# Nanobody Recognition of a Streptomyces Helix-Turn-Helix Regulator

The target is a helix-turn-helix transcriptional regulator from Streptomyces, possibly a single domain of the full protein. The binder is a 124-residue nanobody.

Target sequence: MSPSLLSQRDAAAVCGVSRSTIRRRRDAGRFPNAVQDGVLGWLIPEDDLRAAGLQLSRSAVPAGRIEAD

Starting nanobody: QVQLQESGGGLVQAGGSLRLSCTVSGRTGENYYDGWFRQAAGKGREFVAAMRGSDGKTYHTDSVKGRFTISKDSAKNTMYLQMNSLKPEDTAVYYCAHREYYYSGGYYTFQYNWGQGTQVTVSS

Predicted complex (target, then binder):
Amino acid sequence: MSPSLLSQRDAAAVCGVSRSTIRRRRDAGRFPNAVQDGVLGWLIPEDDLRAAGLQLSRSAVPAGRIEAD
Amino acid sequence: QVQLQESGGGLVQAGGSLRLSCTVSGRTGENYYDGWFRQAAGKGREFVAAMRGSDGKTYHTDSVKGRFTISKDSAKNTMYLQMNSLKPEDTAVYYCAHREYYYSGGYYTFQYNWGQGTQVTVSS
């Protein structure tokens, strides 16, 4: 099964932390399998979020659209 | 399951051209981006170019704009990367990539499928 990844925005929402918290942890190397996608931005595996000690839960806040322009 | 097969890598002199091909099979729907990443020795995997499945819009990283062009032949399920004006810093293993996405639970999730990679070496 291919691993599932989230944008930084959606990772923050699902984990209940700020976007800047996600960014700082990525910068510190806490998400070793993150992909910098030139269209989609940084994408972070759900497993990396869990390994970094974050809990993922469904949020009522809708995700933004992913169309790039 | 989506499967990718790259070809077209090789050794080329600086200033030269090379065309990479990637056959992508097993796609469903239009919610995907197909494209190319590269990985030079000692570096992480870097985005190069992509094409959106729904409308064919193309994207290129700044360092390759004007030199590399992504395209496709839908009848052959084949995506291409035309690389012109090659430089030694373009030396890398080039991977084709298929990125699917879907909306669930209030957020988008992404899955990547990667090819095996093809070596491009640009000599001075």
């Amino acid at each position: 099964m291919s691993p599932s990844l989230l944008s930084q925005r959606d990772a923050a929402a699902v984990c209940g932390v700020s976007r800047s918290t996600i960014r700082r942890r990525r910068d510190a190397g806490r998400f070793p399998n993150a992909v910098q996608d030139g269209v989609l931005g940084w994408l972070i595996p759900e497993d990396d979020l869990r390994a970094a000690g974050l809990q993922l839960s469904r949020s009522a806040v809708p995700a933004g659209r992913i169309e790039a322009d | 399951q989506v499967q990718l097969q790259e070809s077209g890598g090789g050794l080329v002199q600086a200033g030269g051209s090379l065309r990479l091909s990637c056959t992508v099979s097993g796609r469903t729907g239009e919610n995907y981006y197909d494209g190319w990443f590269r990985q030079a020795a000692g570096k992480g995997r870097e985005f190069v170019a992509a094409m959106r499945g729904s409308d064919g819009k193309t994207y290129h990283t700044d360092s390759v704009k004007g030199r590399f062009t992504i395209s496709k032949d839908s009848a052959k399920n084949t995506m291409y990367l035309q690389m012109n004006s090659l430089k030694p810093e373009d030396t890398a293993v080039y991977y084709c990539a298929h990125r699917e996405y879907y909306y669930s639970g209030g957020y988008y999730t992404f899955q990547y499928n990667w090819g095996q990679g093809t070596q491009v070496t640009v000599s001075s």

The site on the target combines an N-terminal segment running into a strand (Ser2 to Ser7), a helix face (Asp10, Val14), a loop (Val35 to Leu40), the strand residue Leu43 and the region around Arg58. The nanobody meets it with CDR3, joined by residues from CDR1, CDR2 and the framework. Numbering is sequential along each chain and follows no antibody scheme.

All structures and outcomes here are computed predictions, and real binding may differ. Each variant is compared with the baseline, the best design up to that point.

## 1. Y107W

With Y107W in CDR3, predicted affinity falls. The binder's Tyr107 rests against target Leu6, Asp10, Val14 and Arg58. Tryptophan keeps Asp10 and Val14 but trades Leu6 and Arg58 for Ala13 and Val61. The larger ring system probably fits less well against this helix face.

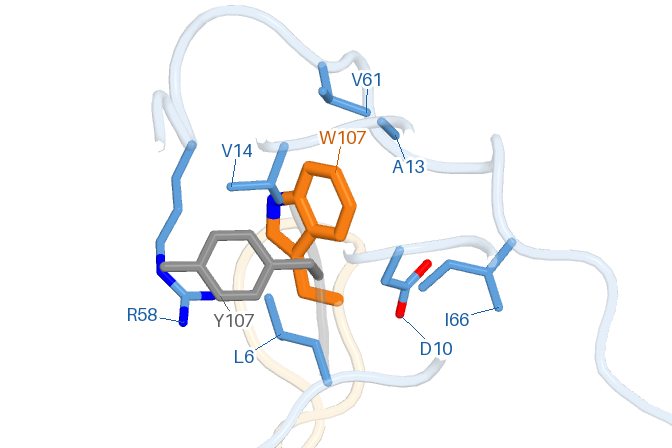
Y107W beside target Leu6, Asp10, Ala13, Val14, Arg58 and Val61, with the old side chain gray, the new one orange and target residues blue. The close-ups each come from a single predicted structure, whose polar contacts are dashed; the description keeps to bonds found in a majority of the models.

## 2. G105D

G105D leaves predicted affinity about the same. Gly105 in CDR3 has no lasting contact with the target, and aspartate only grazes target Arg58, Ser59 and Pro62. The acid comes near a positive charge without forming a salt bridge, and the baseline stands.

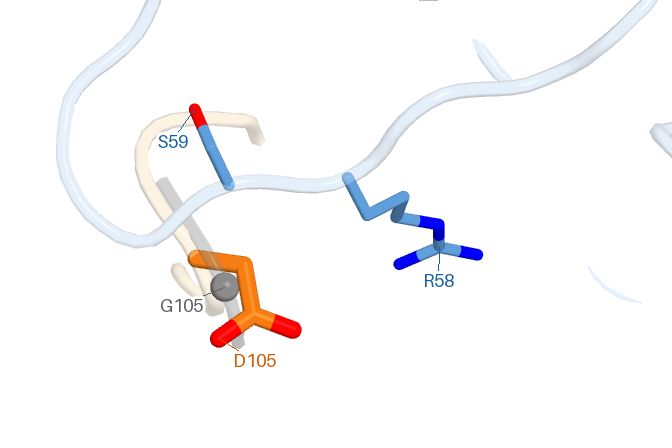
G105D with target Arg58 and Ser59.

## 3. Y112G

Y112G makes predicted affinity fall sharply. Tyr112 in CDR3 lies against target Leu5, Val35 and Leu43 and hydrogen-bonds to Asp37. With glycine, the complex can no longer be modelled with confidence. Removing the side chain and loosening the backbone apparently costs the interface an anchor.

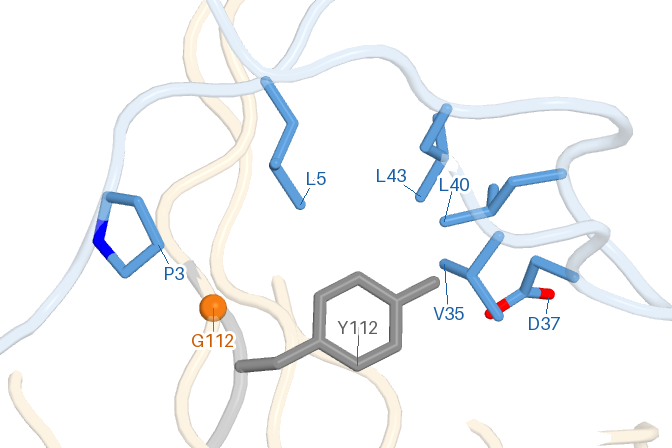
Y112G with target Leu5, Val35, Asp37 and Leu43.

## 4. F110M

For F110M, predicted affinity falls. Phe110 in CDR3 forms a main-chain hydrogen bond with target Leu5 and sets its ring among Leu5, Leu40 and Leu43. Methionine keeps the bond and Leu43 and reaches Leu6, but gives up packing with Leu5 and Leu40, while binder Arg99 moves against target Asp37. A flexible chain seems to cover this leucine cluster less well than a flat ring.

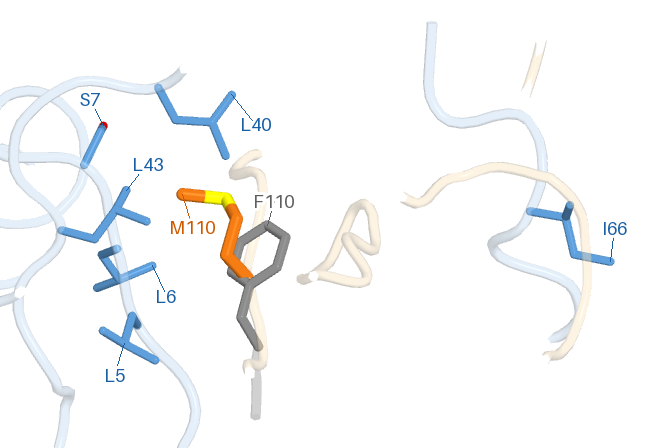
F110M among target Leu5, Leu6, Leu40 and Leu43.

## 5. Y107F

After Y107F, predicted affinity is essentially unchanged. Phenylalanine retains target Asp10 and Val14 while losing Leu6 and Arg58. Tryptophan loses those same contacts, so its penalty more likely comes from its bulk or shape. The hydroxyl appears dispensable, but with nothing gained, tyrosine stays.

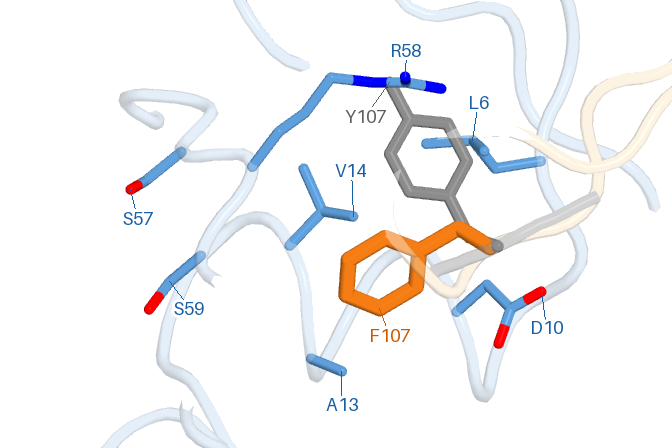
Y107F with target Leu6, Asp10, Val14 and Arg58.

## 6. G106A

G106A has no appreciable effect on predicted affinity. Gly106 in CDR3 brushes target Val61, Pro62 and Ala63, whereas alanine makes no persistent contact. Those glancing contacts seem to contribute little.

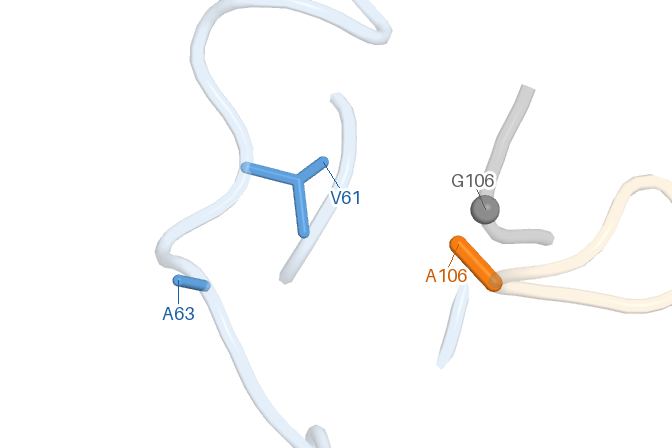
G106A near target Val61 and Ala63.

## 7. N113Q

With N113Q, predicted affinity holds steady. Asn113 in CDR3 hydrogen-bonds to target Ser2, which the longer glutamine only skims. A bond near the end of a chain, where water can readily replace it, may be worth little.

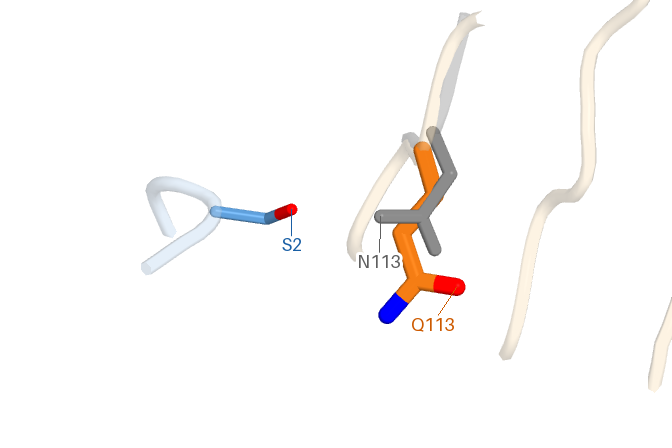
N113Q next to target Ser2.

## 8. Y103F

Y103F leaves predicted affinity much where it was. Neither ring at this CDR3 position stays in contact with the target, so removing the hydroxyl disturbs no evident interaction. The starting design remains the baseline.

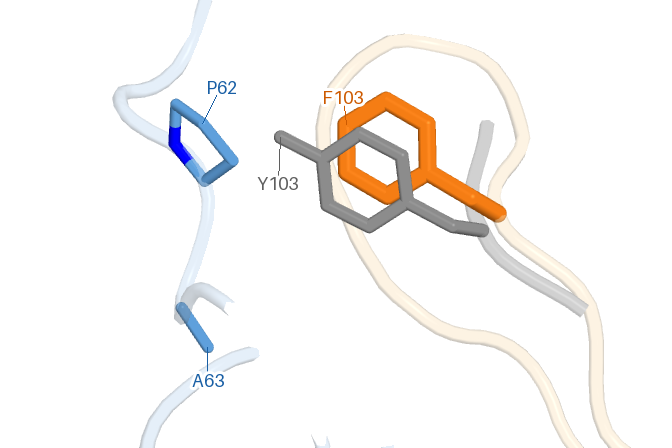
Y103F with target Pro62 and Ala63.

## 9. F110Y

On making F110Y, predicted affinity rises, and the variant becomes the baseline. Tyrosine keeps phenylalanine's main-chain bond to target Leu5 and its packing with Leu5, Leu40 and Leu43, but the pose shifts. Binder Arg99 now meets target Leu40, and binder Trp114 meets Val35. Binder Tyr33, Phe37 and Phe47 lose target Leu40, Asp37 and Val39, respectively.

The hydroxyl has no identified partner, so the ring's own contacts do not explain the gain. The altered seating of the nanobody may be responsible.

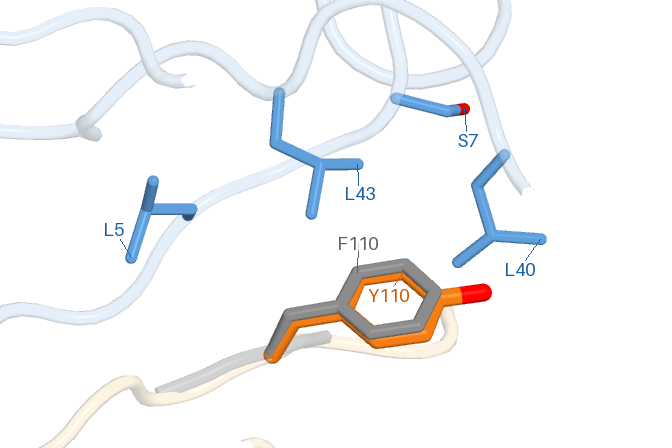
F110Y with target Leu5, Leu40 and Leu43, the old binder superimposed on the new pose.

## 10. Q111E

When Q111E is introduced, predicted affinity falls. Gln111 in CDR3 lies against target Ser2, whereas glutamate touches Ser2, Pro3 and Ser4 only lightly. The pose moves again, restoring the contacts that binder Tyr33, Phe37 and Phe47 had lost and parting binder Arg99 from target Leu40. A charge with no complementary partner may suit this uncharged segment less well than a neutral amide.

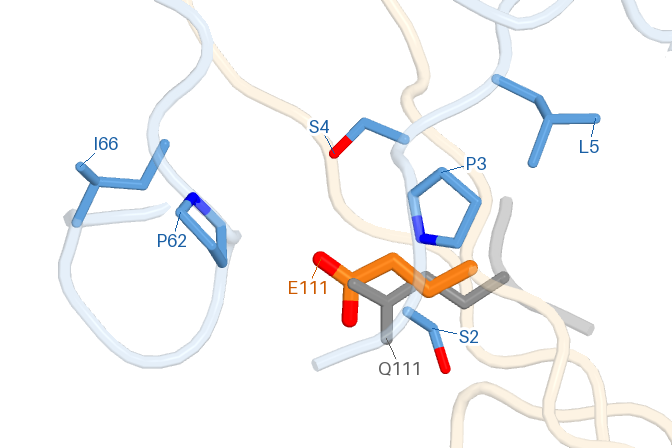
Q111E beside target Ser2, Pro3 and Ser4.

## 11. Y112V

Y112V causes predicted affinity to fall. In this baseline, Tyr112 contacts target Val35, hydrogen-bonds to Asp37 and makes a backbone hydrogen bond with Ser2. Valine contacts only Leu5. Elsewhere, binder Tyr33 and Phe37 regain target Leu40 and Asp37, while binder Arg99 and Thr109 lose Leu40 and Leu6. A short hydrophobic group seems unable to replace a ring that reaches the target's loop with a polar tip.

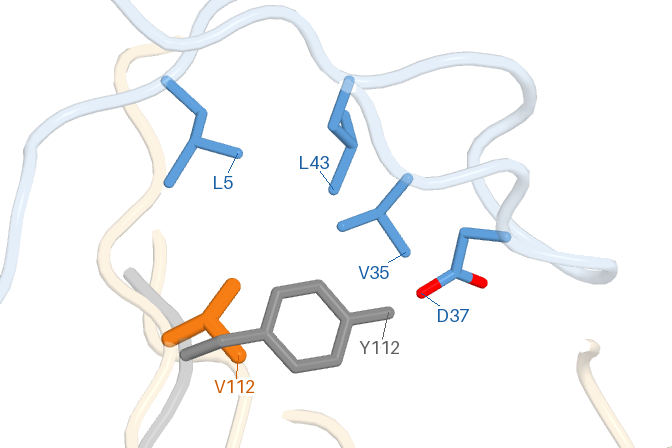
Y112V with target Leu5, Val35, Asp37 and Leu43.

## 12. G105D

G105D, now made alongside Tyr110, again produces no real change in predicted affinity. Glycine grazes target Arg58 and Ala60, and this time aspartate does form a salt bridge with Arg58. The attraction may be offset by the cost of stripping water from both charges.

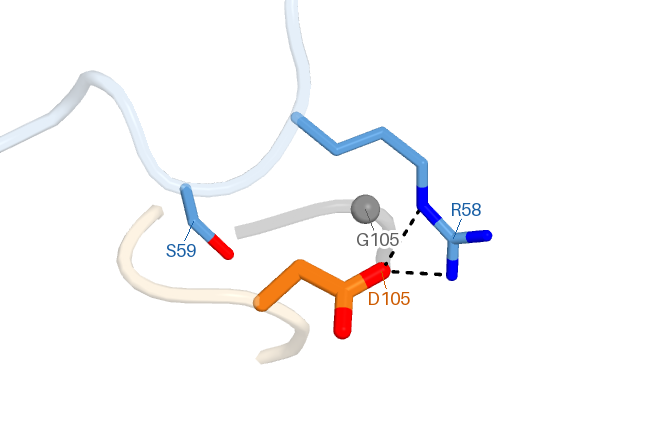
G105D with target Arg58 and Ser59, the old binder superimposed on the new pose.

## 13. G105V

Under G105V, predicted affinity stays level. Valine makes only fleeting contact with target Arg58 and Val61, in place of glycine's with Arg58 and Ala60, and binder Thr109 loses target Leu6. Acidic and hydrophobic side chains fare alike, suggesting a permissive position at the rim. Glycine is retained.

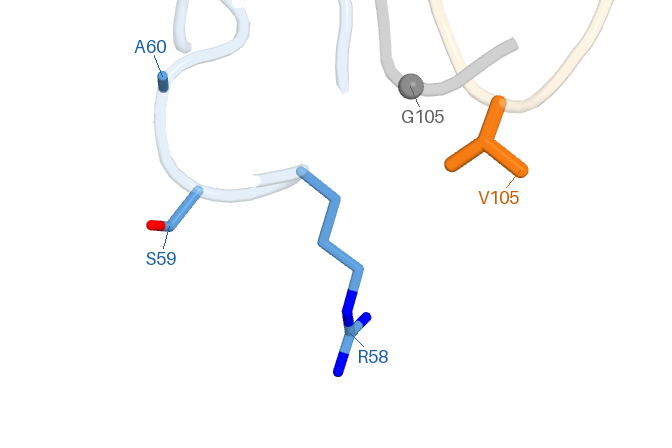
G105V near target Arg58, Ser59 and Ala60.

## 14. T109I

With T109I, predicted affinity rises, and the mutation is carried forward. Thr109 in CDR3 contacts target Leu6, while isoleucine spans both Ser4 and Leu6. Binder Gln111 also gains a hydrogen bond to the backbone of target Ser2. Isoleucine keeps threonine's branching and adds nonpolar surface, which plausibly settles CDR3 against the target's N-terminal segment.

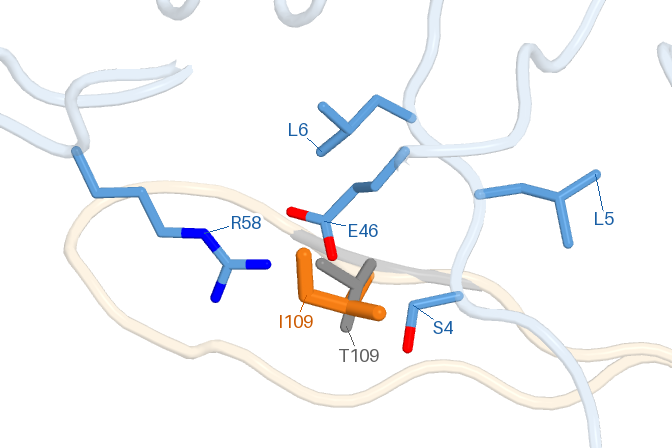
T109I beside target Ser4, Leu5 and Leu6, the old binder superimposed on the new pose.

## 15. R99L

R99L makes predicted affinity rise, giving a new baseline. Arg99 in CDR3 lies against target Asp37 and Leu40 and forms salt bridges with Asp37 and Glu67. Leucine gives up both bridges and nestles against Leu40 and Leu43.

Elsewhere, binder Phe47 regains target Val39, binder Tyr112 regains Leu5, and binder Gln111 hydrogen-bonds to Ser4. Packing is lost between binder Tyr101, Ile109 and Gln111 and target Glu67, Leu6 and Ser2, respectively. The likely explanation is that extending the hydrophobic cluster is worth more here than ion pairs, which compete with water.

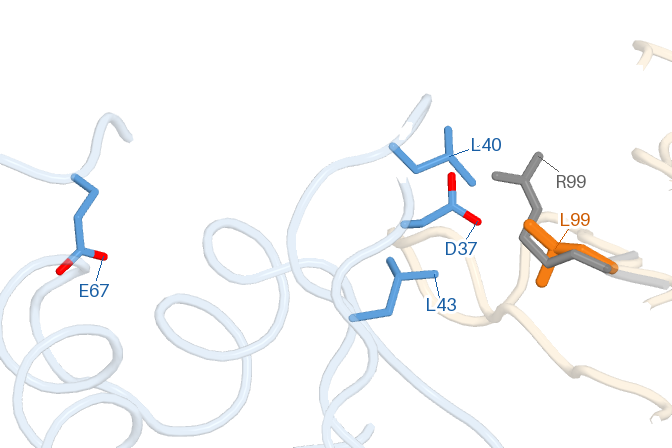
R99L with target Asp37, Leu40, Leu43 and Glu67.

## 16. Y110F

The reversion Y110F leaves predicted affinity roughly unchanged. Phenylalanine preserves the main-chain bond to target Leu5 and the packing with Leu5, Leu40 and Leu43, and adds Leu6 and Ile66. Tyrosine's earlier advantage therefore appears to depend on context, since either ring serves with Leu99 and Ile109 present. The baseline keeps tyrosine.

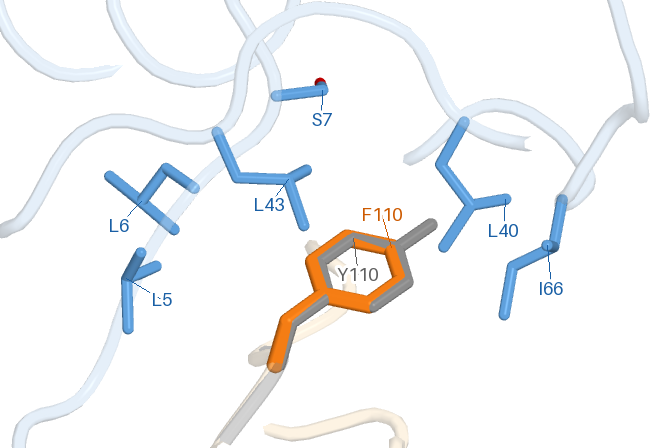
Y110F among target Leu5, Leu6, Leu40, Leu43 and Ile66.

## 17. Y112R

With Y112R, predicted affinity falls. Arginine retains the backbone bond to target Ser2 and replaces tyrosine's hydrogen bond to Asp37 with a salt bridge, but loses the packing with Leu5, Val35 and Leu43. Binder Gln111 also loses its hydrogen bonds to target Ser2 and Ser4. Together with glycine and valine, this suggests that the position needs both a broad nonpolar face and a polar tip.

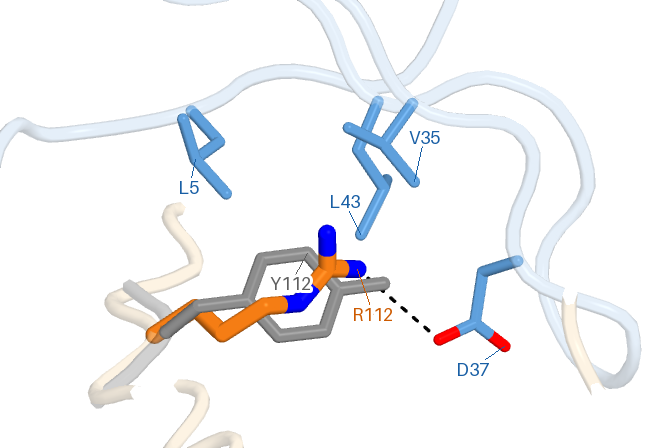
Y112R with target Leu5, Val35, Asp37 and Leu43, the old binder superimposed on the new pose.

## The resulting design

The best design carries F110Y, T109I and R99L. Its predicted affinity is far above that of the starting nanobody, and its interface is modelled with confidence.

Final nanobody: QVQLQESGGGLVQAGGSLRLSCTVSGRTGENYYDGWFRQAAGKGREFVAAMRGSDGKTYHTDSVKGRFTISKDSAKNTMYLQMNSLKPEDTAVYYCAHLEYYYSGGYYIYQYNWGQGTQVTVSS

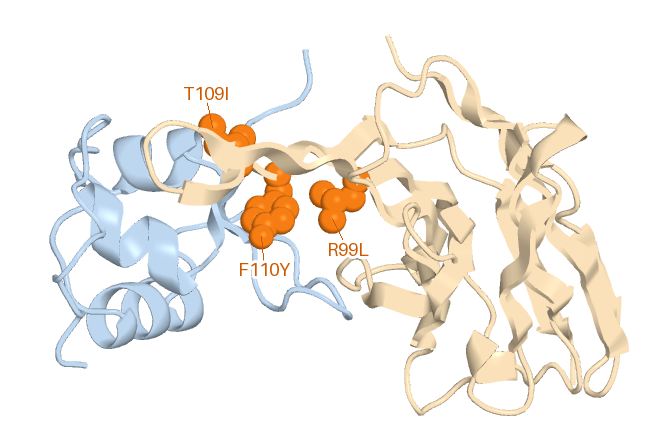
The whole final complex, with the target pale blue, the binder pale orange and the side chains that differ from the start as orange spheres.

## What the target asks of a binder

The predictions favor a binder that covers the hydrophobic patch formed by target Leu5, Val35, Leu40 and Leu43. Binder position 112 does best as tyrosine, lying on that patch and bonding to target Asp37. Position 110 calls for phenylalanine or tyrosine, with its main chain bonded to target Leu5. At position 99, leucine is preferred to arginine.

Along the target's N-terminal segment, the predictions favor isoleucine over threonine at binder position 109 and a neutral glutamine at 111. Against target Asp10 and Val14, position 107 suits a single aromatic ring. Binder positions 103, 105, 106 and 113 tolerate the substitutions tried without benefiting. Binder Tyr33, Phe37, Phe47 and Tyr59 line the target's loop from Val35 to Val39, and binder Tyr108 makes a backbone bond with target Asp10, but their importance is untested.

The changes to avoid are tryptophan at 107, methionine at 110, glutamate at 111, and glycine, valine or arginine at 112. In these models, a salt bridge is no reason to sacrifice close nonpolar packing.